The binder covers a mixed surface on a hydrogenase maturation protease from Pseudomonadota. An exposed strand rich in acidic residues runs beside helices that offer both carboxylates and small hydrophobic patches, with loops around the rim.

Target sequence: MPHAPCLIFAVGNESRGDDALGPLLLREIARRLEAGAASDRYELIEDFQLQVENVLDMAERQLVLFIDAGHGTPAPFNFYRPQPQAIGHSTHALPPEALLPVFEQVLHRPPPPAYVLCIRGERFELGEEVSPQARRHYEAALAFTERLLANATVESWDALAGMP

The starting design is an 88-residue minibinder: MIRKREFDEFRIDFDYVLPEPFSFTTRSGNRLELPDPGARLISIRIVHDPERDLYVIIITLEDKDGEEIEFPLSDEEELEEFLEELLR

Predicted starting complex, target first:
Amino acid sequence: MPHAPCLIFAVGNESRGDDALGPLLLREIARRLEAGAASDRYELIEDFQLQVENVLDMAERQLVLFIDAGHGTPAPFNFYRPQPQAIGHSTHALPPEALLPVFEQVLHRPPPPAYVLCIRGERFELGEEVSPQARRHYEAALAFTERLLANATVESWDALAGMP
Amino acid sequence: MIRKREFDEFRIDFDYVLPEPFSFTTRSGNRLELPDPGARLISIRIVHDPERDLYVIIITLEDKDGEEIEFPLSDEEELEEFLEELLR
């Protein structure tokens, strides 16, 4: 049984204000893909945080997209290739950068091309709703994501990486 | 359709406090460094994706300050090496 060539993995806790942006974007992506013919090309995963074992989700993919939200990212969002970084000793907030060397260690081959779409968020307190600013950033990220999905290739995504 | 991640897991729980400083370097060069005694071995998990028949071995520890550490191992041979060093 063939596996979907593109993995989209959204991370966030929707009970914490703008940390909901990743899951919200993924749910809209899912809705739009179900309306079209391309749904079999994507596997969509949502979780509160990344764990070491998520390298298994990355196996046998042509493309991997991580979606999250952050305060320290440029508005409205940033889209980039994560650079491999050594694993820290904490498992509470693993960044995608930490999964890349684990993938190579465990699966004995280079990780697939991976990208991060980090949406600028302003407030992350428990019980808060998404802020007005974050809604504007989300709308920009959604429009950008439509461009990504229109031509899901390494060449196209590399050309878009690093654009504000 | 959005999924939550689901894998099979085999787990061994431990209650073992390391009496001495400990370090281990994987064959790929990843290092675990516990410079103080008092770290605690919590569990060893084998997490398995049955669809692809892929797995990862994960050592879970708490350092002396109670911070949780998850340290991946590549295969059974490396797990054996890890355990031999831990129990010296």
């Amino acid at each position: 049984m063939p596996h979907a060539p593109c993995l989209i993995f959204a991370v966030g806790n929707e009970s914490r204000g703008d940390d909901a942006l990743g899951p919200l974007l993924l749910r809209e992506i899912a809705r739009r893909l179900e309306a079209g013919a391309a749904s079999d090309r994507y596997e969509l995963i949502e979780d509160f945080q990344l764990q070491v074992e998520n390298v298994l989700d990355m196996a046998e993919r042509q493309l991997v997209l991580f979606i999250d939200a952050g305060h320290g990212t440029p508005a409205p969002f940033n889209f980039y290739r994560p650079q491999p970084q050594a694993i820290g000793h904490s498992t509470h907030a693993l960044p995608p950068e930490a999964l890349l060397p684990v993938f190579e260690q465990v699966l004995h081959r280079p990780p697939p091309p991976a990208y991060v779409l980090c949406i600028r968020g302003e407030r992350f307190e428990l019980g808060e709703e998404v802020s007005p600013q974050a809604r504007r950033h989300y709308e920009a990220a959604l429009a950008f994501t439509e461009r990504l999905l229109a031509n899901a290739t390494v060449e196209s995504w590399d050309a878009l990486a690093g654009m504000p | 359709m959005i999924r939550k991640r689901e894998f099979d897991e085999f787990r061994i729980d431990f209650d073992y406090v390391l009496p001495e400083p400990f370090s281990f370097t994987t064959r790929s060069g990843n290092r675990l460094e516990l410079p103080d005694p008092g770290a605690r071995l919590i569990s060893i998990r084998i997490v398995h994706d049955p669809e692809r028949d892929l797995y990862v071995i994960i050592i879970t520890l708490e350092d002396k300050d109670g911070e949780e550490i998850e340290f991946p191992l590549s295969d059974e041979e490396e797990l054996e090496e890890f355990l031999e060093e831990l129990l010296r």

Every structure and outcome here is computed, and none rests on a binding measurement. Each candidate is made from the best design so far, called the reference, and compared with it.

## Position 46

Binder I46 lies in strand 5 and has no steady contact with the target. What does I46F do?

The candidate is predicted to bind far worse, and no reliable bound arrangement emerges. Contacts do not explain this. Because its neighbours in the strand face the target, I46 probably points into the binder's core, where a bulky ring could disturb the fold.

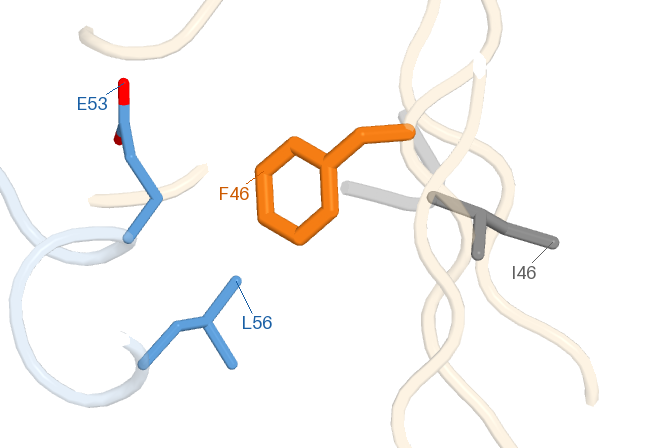
I46F near target E53 and L56, with the old side chain in gray, the new in orange and target residues in blue. These views use one predicted model apiece and draw its polar contacts as dashes; the text follows the consensus of the predictions, so the two can differ.

## Position 45

Next door, binder R45 forms a salt bridge with target E53. How does R45H fare?

This substitution is predicted to be neutral, so the starting design remains the reference. Histidine only grazes target E53, while a few contacts come and go elsewhere. The salt bridge appears dispensable in this setting.

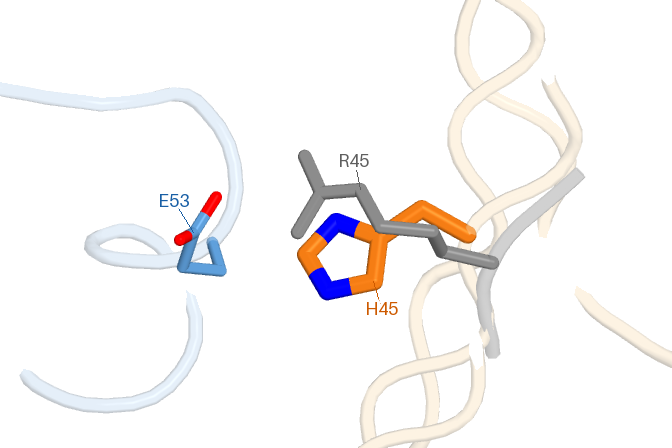
R45H beside target E53.

## Position 58

Binder I58, in strand 6, rests against target V52 and E53. What happens with I58K?

A far weaker binder is expected, with no dependable placement on the target. Although lysine could in principle pair with the glutamate, the likely problem is that it replaces snug hydrophobic packing with a charge that is costly to bury.

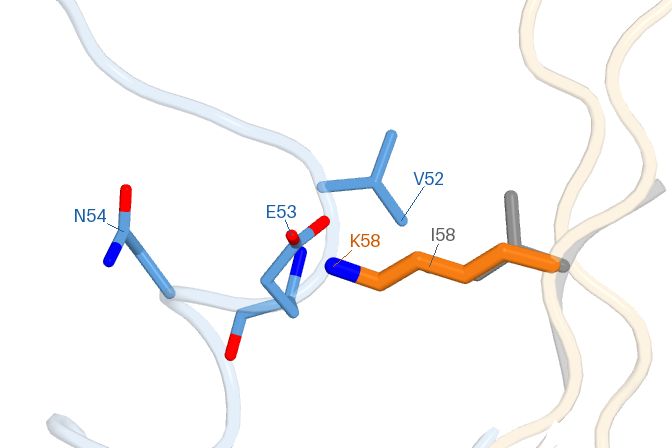
I58K laid onto the earlier design's pose, with target V52, E53 and N54.

## Tyrosine at 45

What if R45Y puts a large aromatic ring in place of the arginine that pairs with target E53?

Predicted binding is about the same, and the substitution is not kept. Like histidine, tyrosine makes only marginal contact with target E53. Two different replacements now suggest that this salt bridge adds little overall.

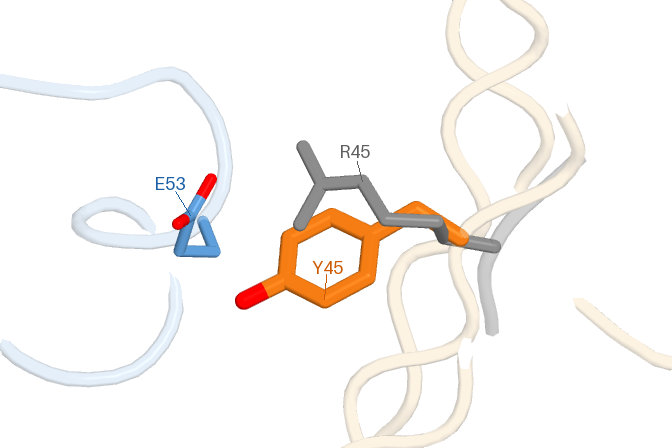
R45Y beside target E53.

## Position 52

Binder R52 reaches from a loop to touch target H3 and E60. It forms salt bridges with target E43 and E60 and lies near the positive target R61. What follows from R52H?

The candidate is predicted to bind about as well as the reference, which stays. Histidine gives up both bridges but lies against target H3, hydrogen bonding to it and to the backbone of target M1. These bonds, with less charge repulsion, may offset the loss.

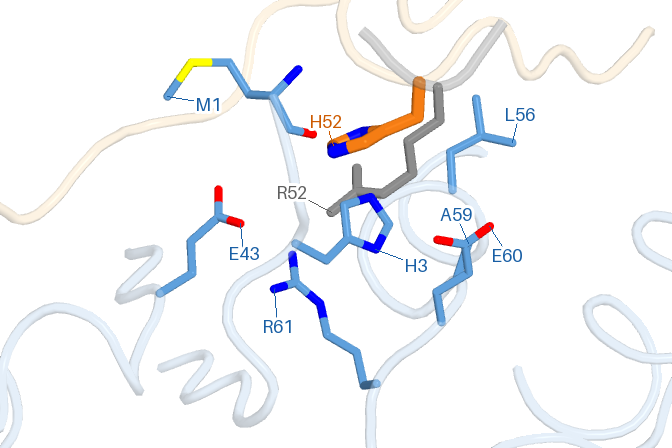
R52H among target M1, H3, E43, L56, A59, E60 and R61.

## Positions 7 and 31

The binder's loop residue F7 covers target E53, L56 and D57, whereas its R31, in strand 4, has no lasting target contact. How do F7I and R31Y do together?

The pair is predicted to be deleterious. I7 merely brushes target E53, and Y31 finds no steady partner. Lost packing at position 7 is a plausible cause, but the two effects cannot be separated.

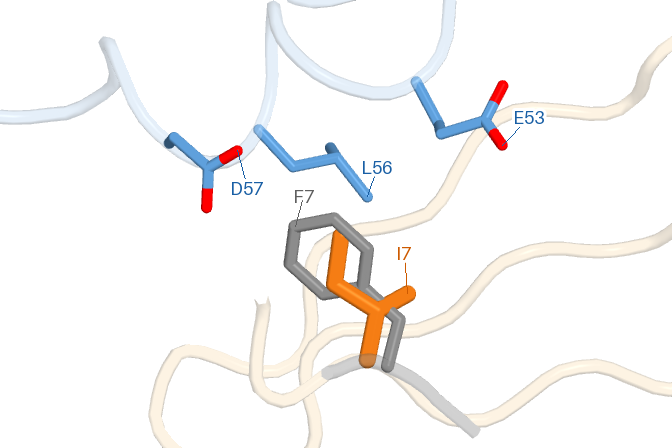
F7I with target E53, L56 and D57.

## Position 1

The binder's own M1 lightly touches target E34 and L44. Does M1E change anything?

Little changes in predicted binding, and methionine stays. Glutamate makes the same faint contacts, while binder S74 loses a hydrogen bond to the backbone of target Q105. A loosely held terminus can probably keep its new charge in water.

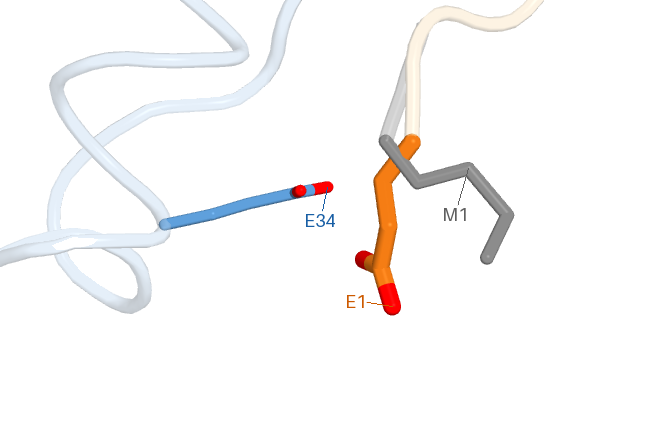
M1E near target E34.

## Lysine at 52

Binder R52 bridges to target E43 and E60 and leans on target H3. What comes of R52K, which keeps the charge but alters the shape?

This candidate is predicted to bind better and becomes the reference. Lysine loses the salt bridges and instead hydrogen bonds to the backbone of target L56, D57 and A59, while nestling against target H3, A59 and E60. Its compact ammonium group probably fits this cluster of carbonyl oxygens better than arginine's broad, flat tip, even with target R61 still close.

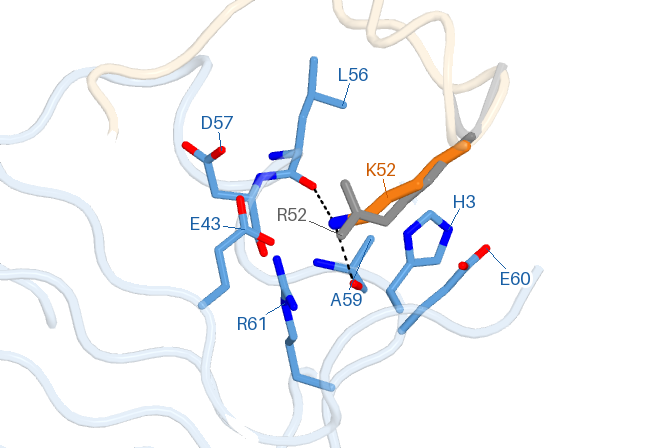
R52K among target H3, E43, L56, D57, A59, E60 and R61.

## Positions 3 and 52

Binder R3 makes a salt bridge with target E43 and backbone hydrogen bonds with target L44 and E46. Binder K52 occupies the carbonyl cluster. What is the effect of R3Y with K52T?

Together they are predicted to be strongly deleterious. The binder shifts, and T52 has no steady target contact. Y3 lies against target E43 and retains the backbone bond to target L44 alone. Weakening two polar attachments at once may explain the drop, though neither substitution is tested alone.

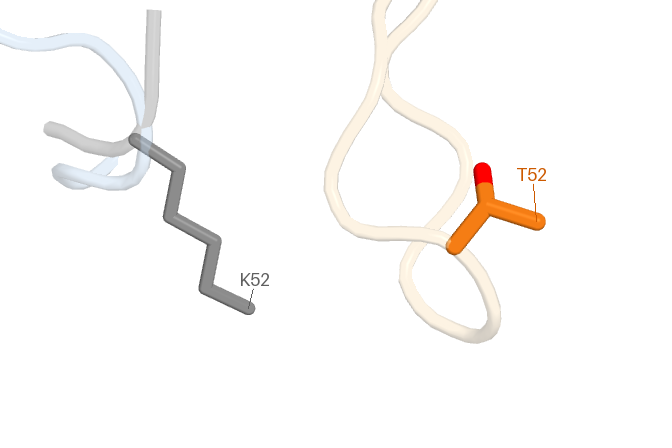
K52T with the old binder laid onto the new pose and no target residue close enough to draw.

## Positions 52 and 54

Binder K52 bonds to the target backbone, and binder L54, in strand 6, touches target L107. How does the design respond to K52Y and L54F?

It is expected to be a weaker binder. Y52 turns to the backbone of target M1 and H3, while F54 touches target A59 and E60 as well as L107. The added packing may not repay leaving the carbonyl cluster, although F54 could carry a cost of its own.

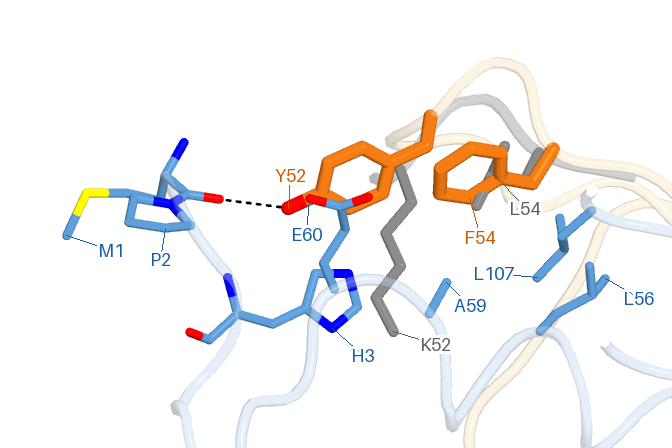
K52Y and L54F with target M1, P2, H3, L56, A59, E60 and L107.

## Position 2

Binder I2 sits between a target helix and strand, contacting L26, R27, A30, L44, I45 and E46 there. What does removing one carbon with I2V do?

The substitution is predicted to be neutral and is not carried forward. Valine no longer reaches target A30 or I45 but keeps the other contacts, suggesting that this patch need not be completely filled.

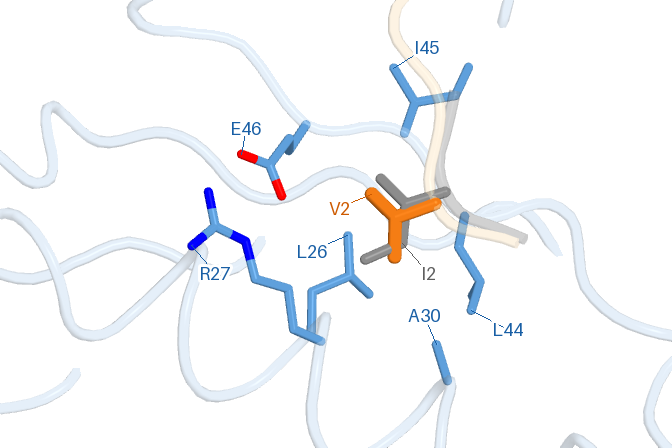
I2V against target L26, R27, A30, L44, I45 and E46.

## Position 68

In the reference, binder E68 in strand 7 only skims target S90 and T91. Does reversing its charge with E68K matter?

The candidate is expected to be neither a stronger nor a weaker binder, so glutamate stays. Lysine brushes the same residues and target H89. Presumably either charge remains mostly in solvent.

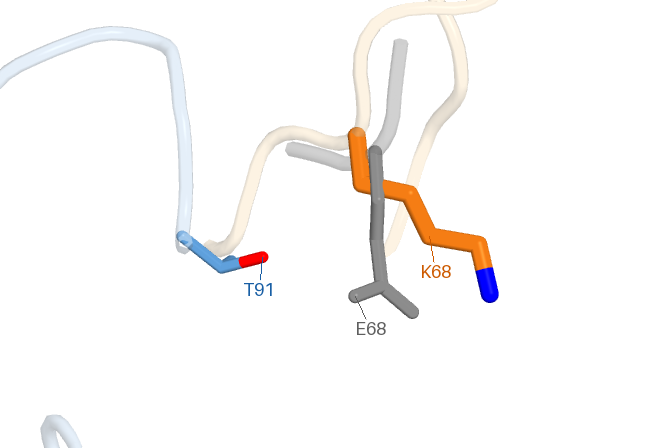
E68K near target T91.

## Positions 7 and 71

Binder F7 now contacts target E53 and L56, while binder F71, in strand 7, has no steady target partner. What should we expect from F7L with F71Y?

The pair is predicted to be beneficial, and both join K52 in the new reference. L7 touches only target E53, and Y71 stays out of steady contact. Elsewhere, binder M1 settles against target A30, L33 and E34. The local contacts do not explain the gain, and neither substitution can take the credit alone.

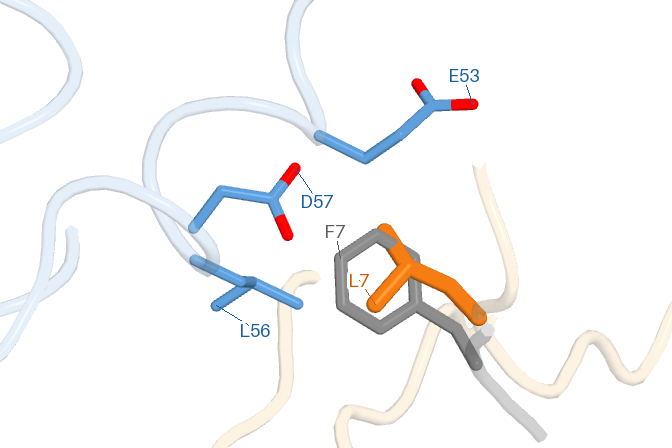
F7L with target E53, L56 and D57.

## Histidine at 52

With binder K52 bonded to the backbone of target L56, D57 and A59, how does K52H compare?

It is predicted to bind worse. Histidine again engages target M1 and H3, leaving the carbonyl cluster, and binder D49 loses its packing against target L56. Histidine matches arginine yet falls short of lysine, which supports the idea that lysine's backbone bonds are what set it apart.

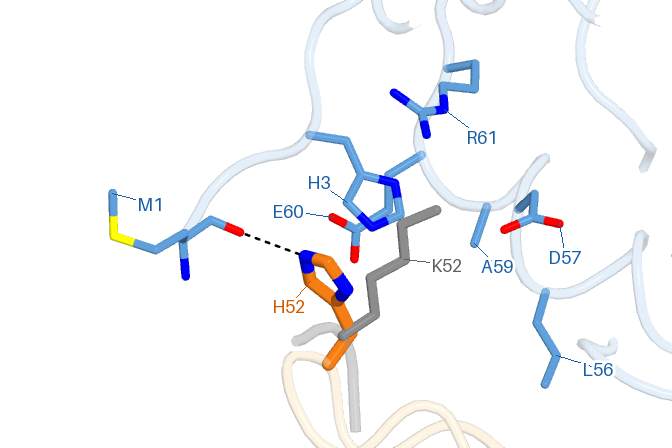
K52H among target M1, H3, L56, D57, A59, E60 and R61.

## Positions 5 and 45

The binder's loop residue R5 now pairs with target D47 and hydrogen bonds to target Q51, while binder R45 pairs with target E53. Where do R5Y and R45L lead?

The result is expected to be a weaker binder. Neither new side chain holds a target contact. Since position 45 tolerates losing its bridge in earlier candidates, suspicion falls on R5Y, but leucine at 45 is untested alone.

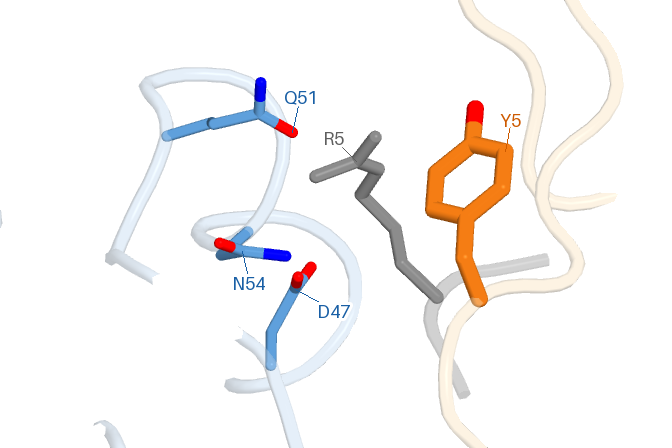
R5Y with target D47, Q51 and N54.

## Positions 2 and 70

Binder I2 fills its patch between helix and strand. Binder E70, in strand 7, touches target T91 and sits near the like charge of target E53. What do I2V and E70V do together?

They are predicted to be neutral, and the reference stands. V2 again loses target A30 and I45. V70 removes the charge conflict, touches target V52 and T91, and forms a backbone hydrogen bond with target H89. Binder M1 loses its helix contacts, so gains and losses may cancel.

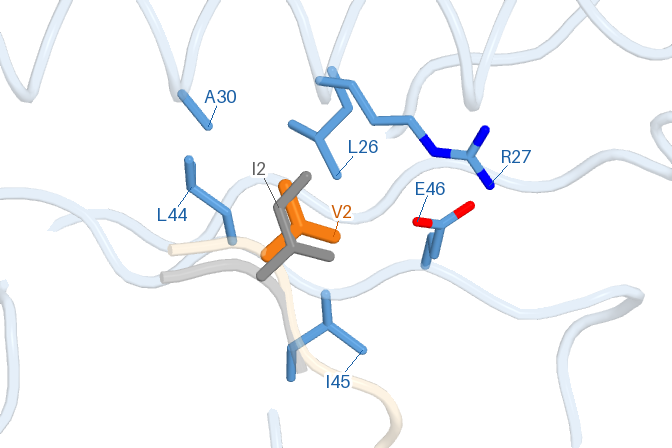
I2V with target L26, R27, A30, L44, I45 and E46.

## Arginine at 2

Binder I2 has hydrophobic partners in target L26, A30, L44 and I45. What if I2R brings a long, charged side chain here?

The candidate is predicted to bind about equally well and is not adopted. Arginine loses the packing but makes a backbone-to-backbone hydrogen bond with target E46. This stretch may rely more on backbone pairing than on the side chain at position 2.

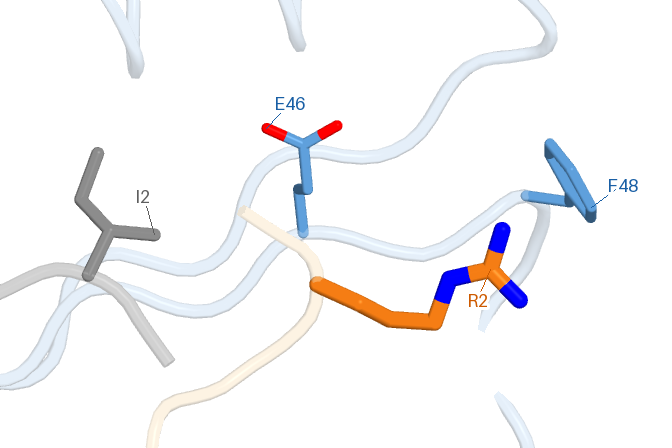
I2R with the old binder laid onto the new pose, near target E46 and F48.

## What the target wants

The best design carries F7L, R52K and F71Y and is predicted to bind far better than the start, with a confidently modelled interface.

Its sequence: MIRKRELDEFRIDFDYVLPEPFSFTTRSGNRLELPDPGARLISIRIVHDPEKDLYVIIITLEDKDGEEIEYPLSDEEELEEFLEELLR

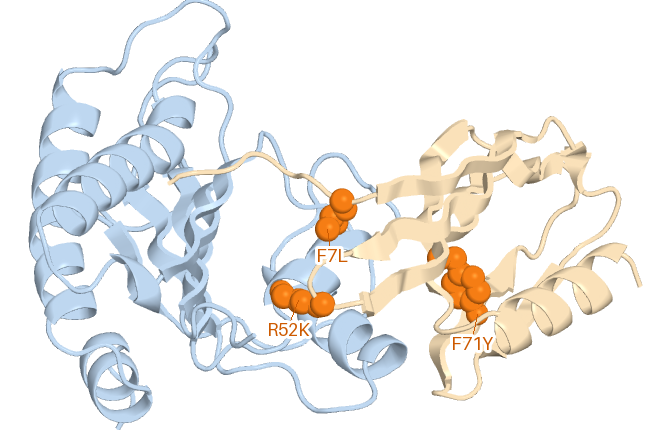
The final complex, with the target pale blue, the binder pale orange and side chains that differ from the start as orange spheres.

The predictions most clearly favor lysine at binder position 52, where it bonds to the backbone of target L56, D57 and A59. They also favor keeping isoleucine at 58, against target V52 and E53, and at 46, probably for the fold. Binder V47, L54, V56 and P72 supply further hydrophobic packing, though none is varied alone. Binder L7 and Y71 are favored as a pair.

Along the target's acidic strand, arginines at binder positions 3 and 5 look worth keeping, on evidence from paired substitutions only. Binder positions 1, 2, 45 and 68 tolerate the single substitutions tried, so a salt bridge or a well-packed side chain does not by itself mark an essential residue. The predictions argue against a positive charge at 58, a bulky ring at 46, and any replacement at 52 that abandons the target's backbone carbonyls.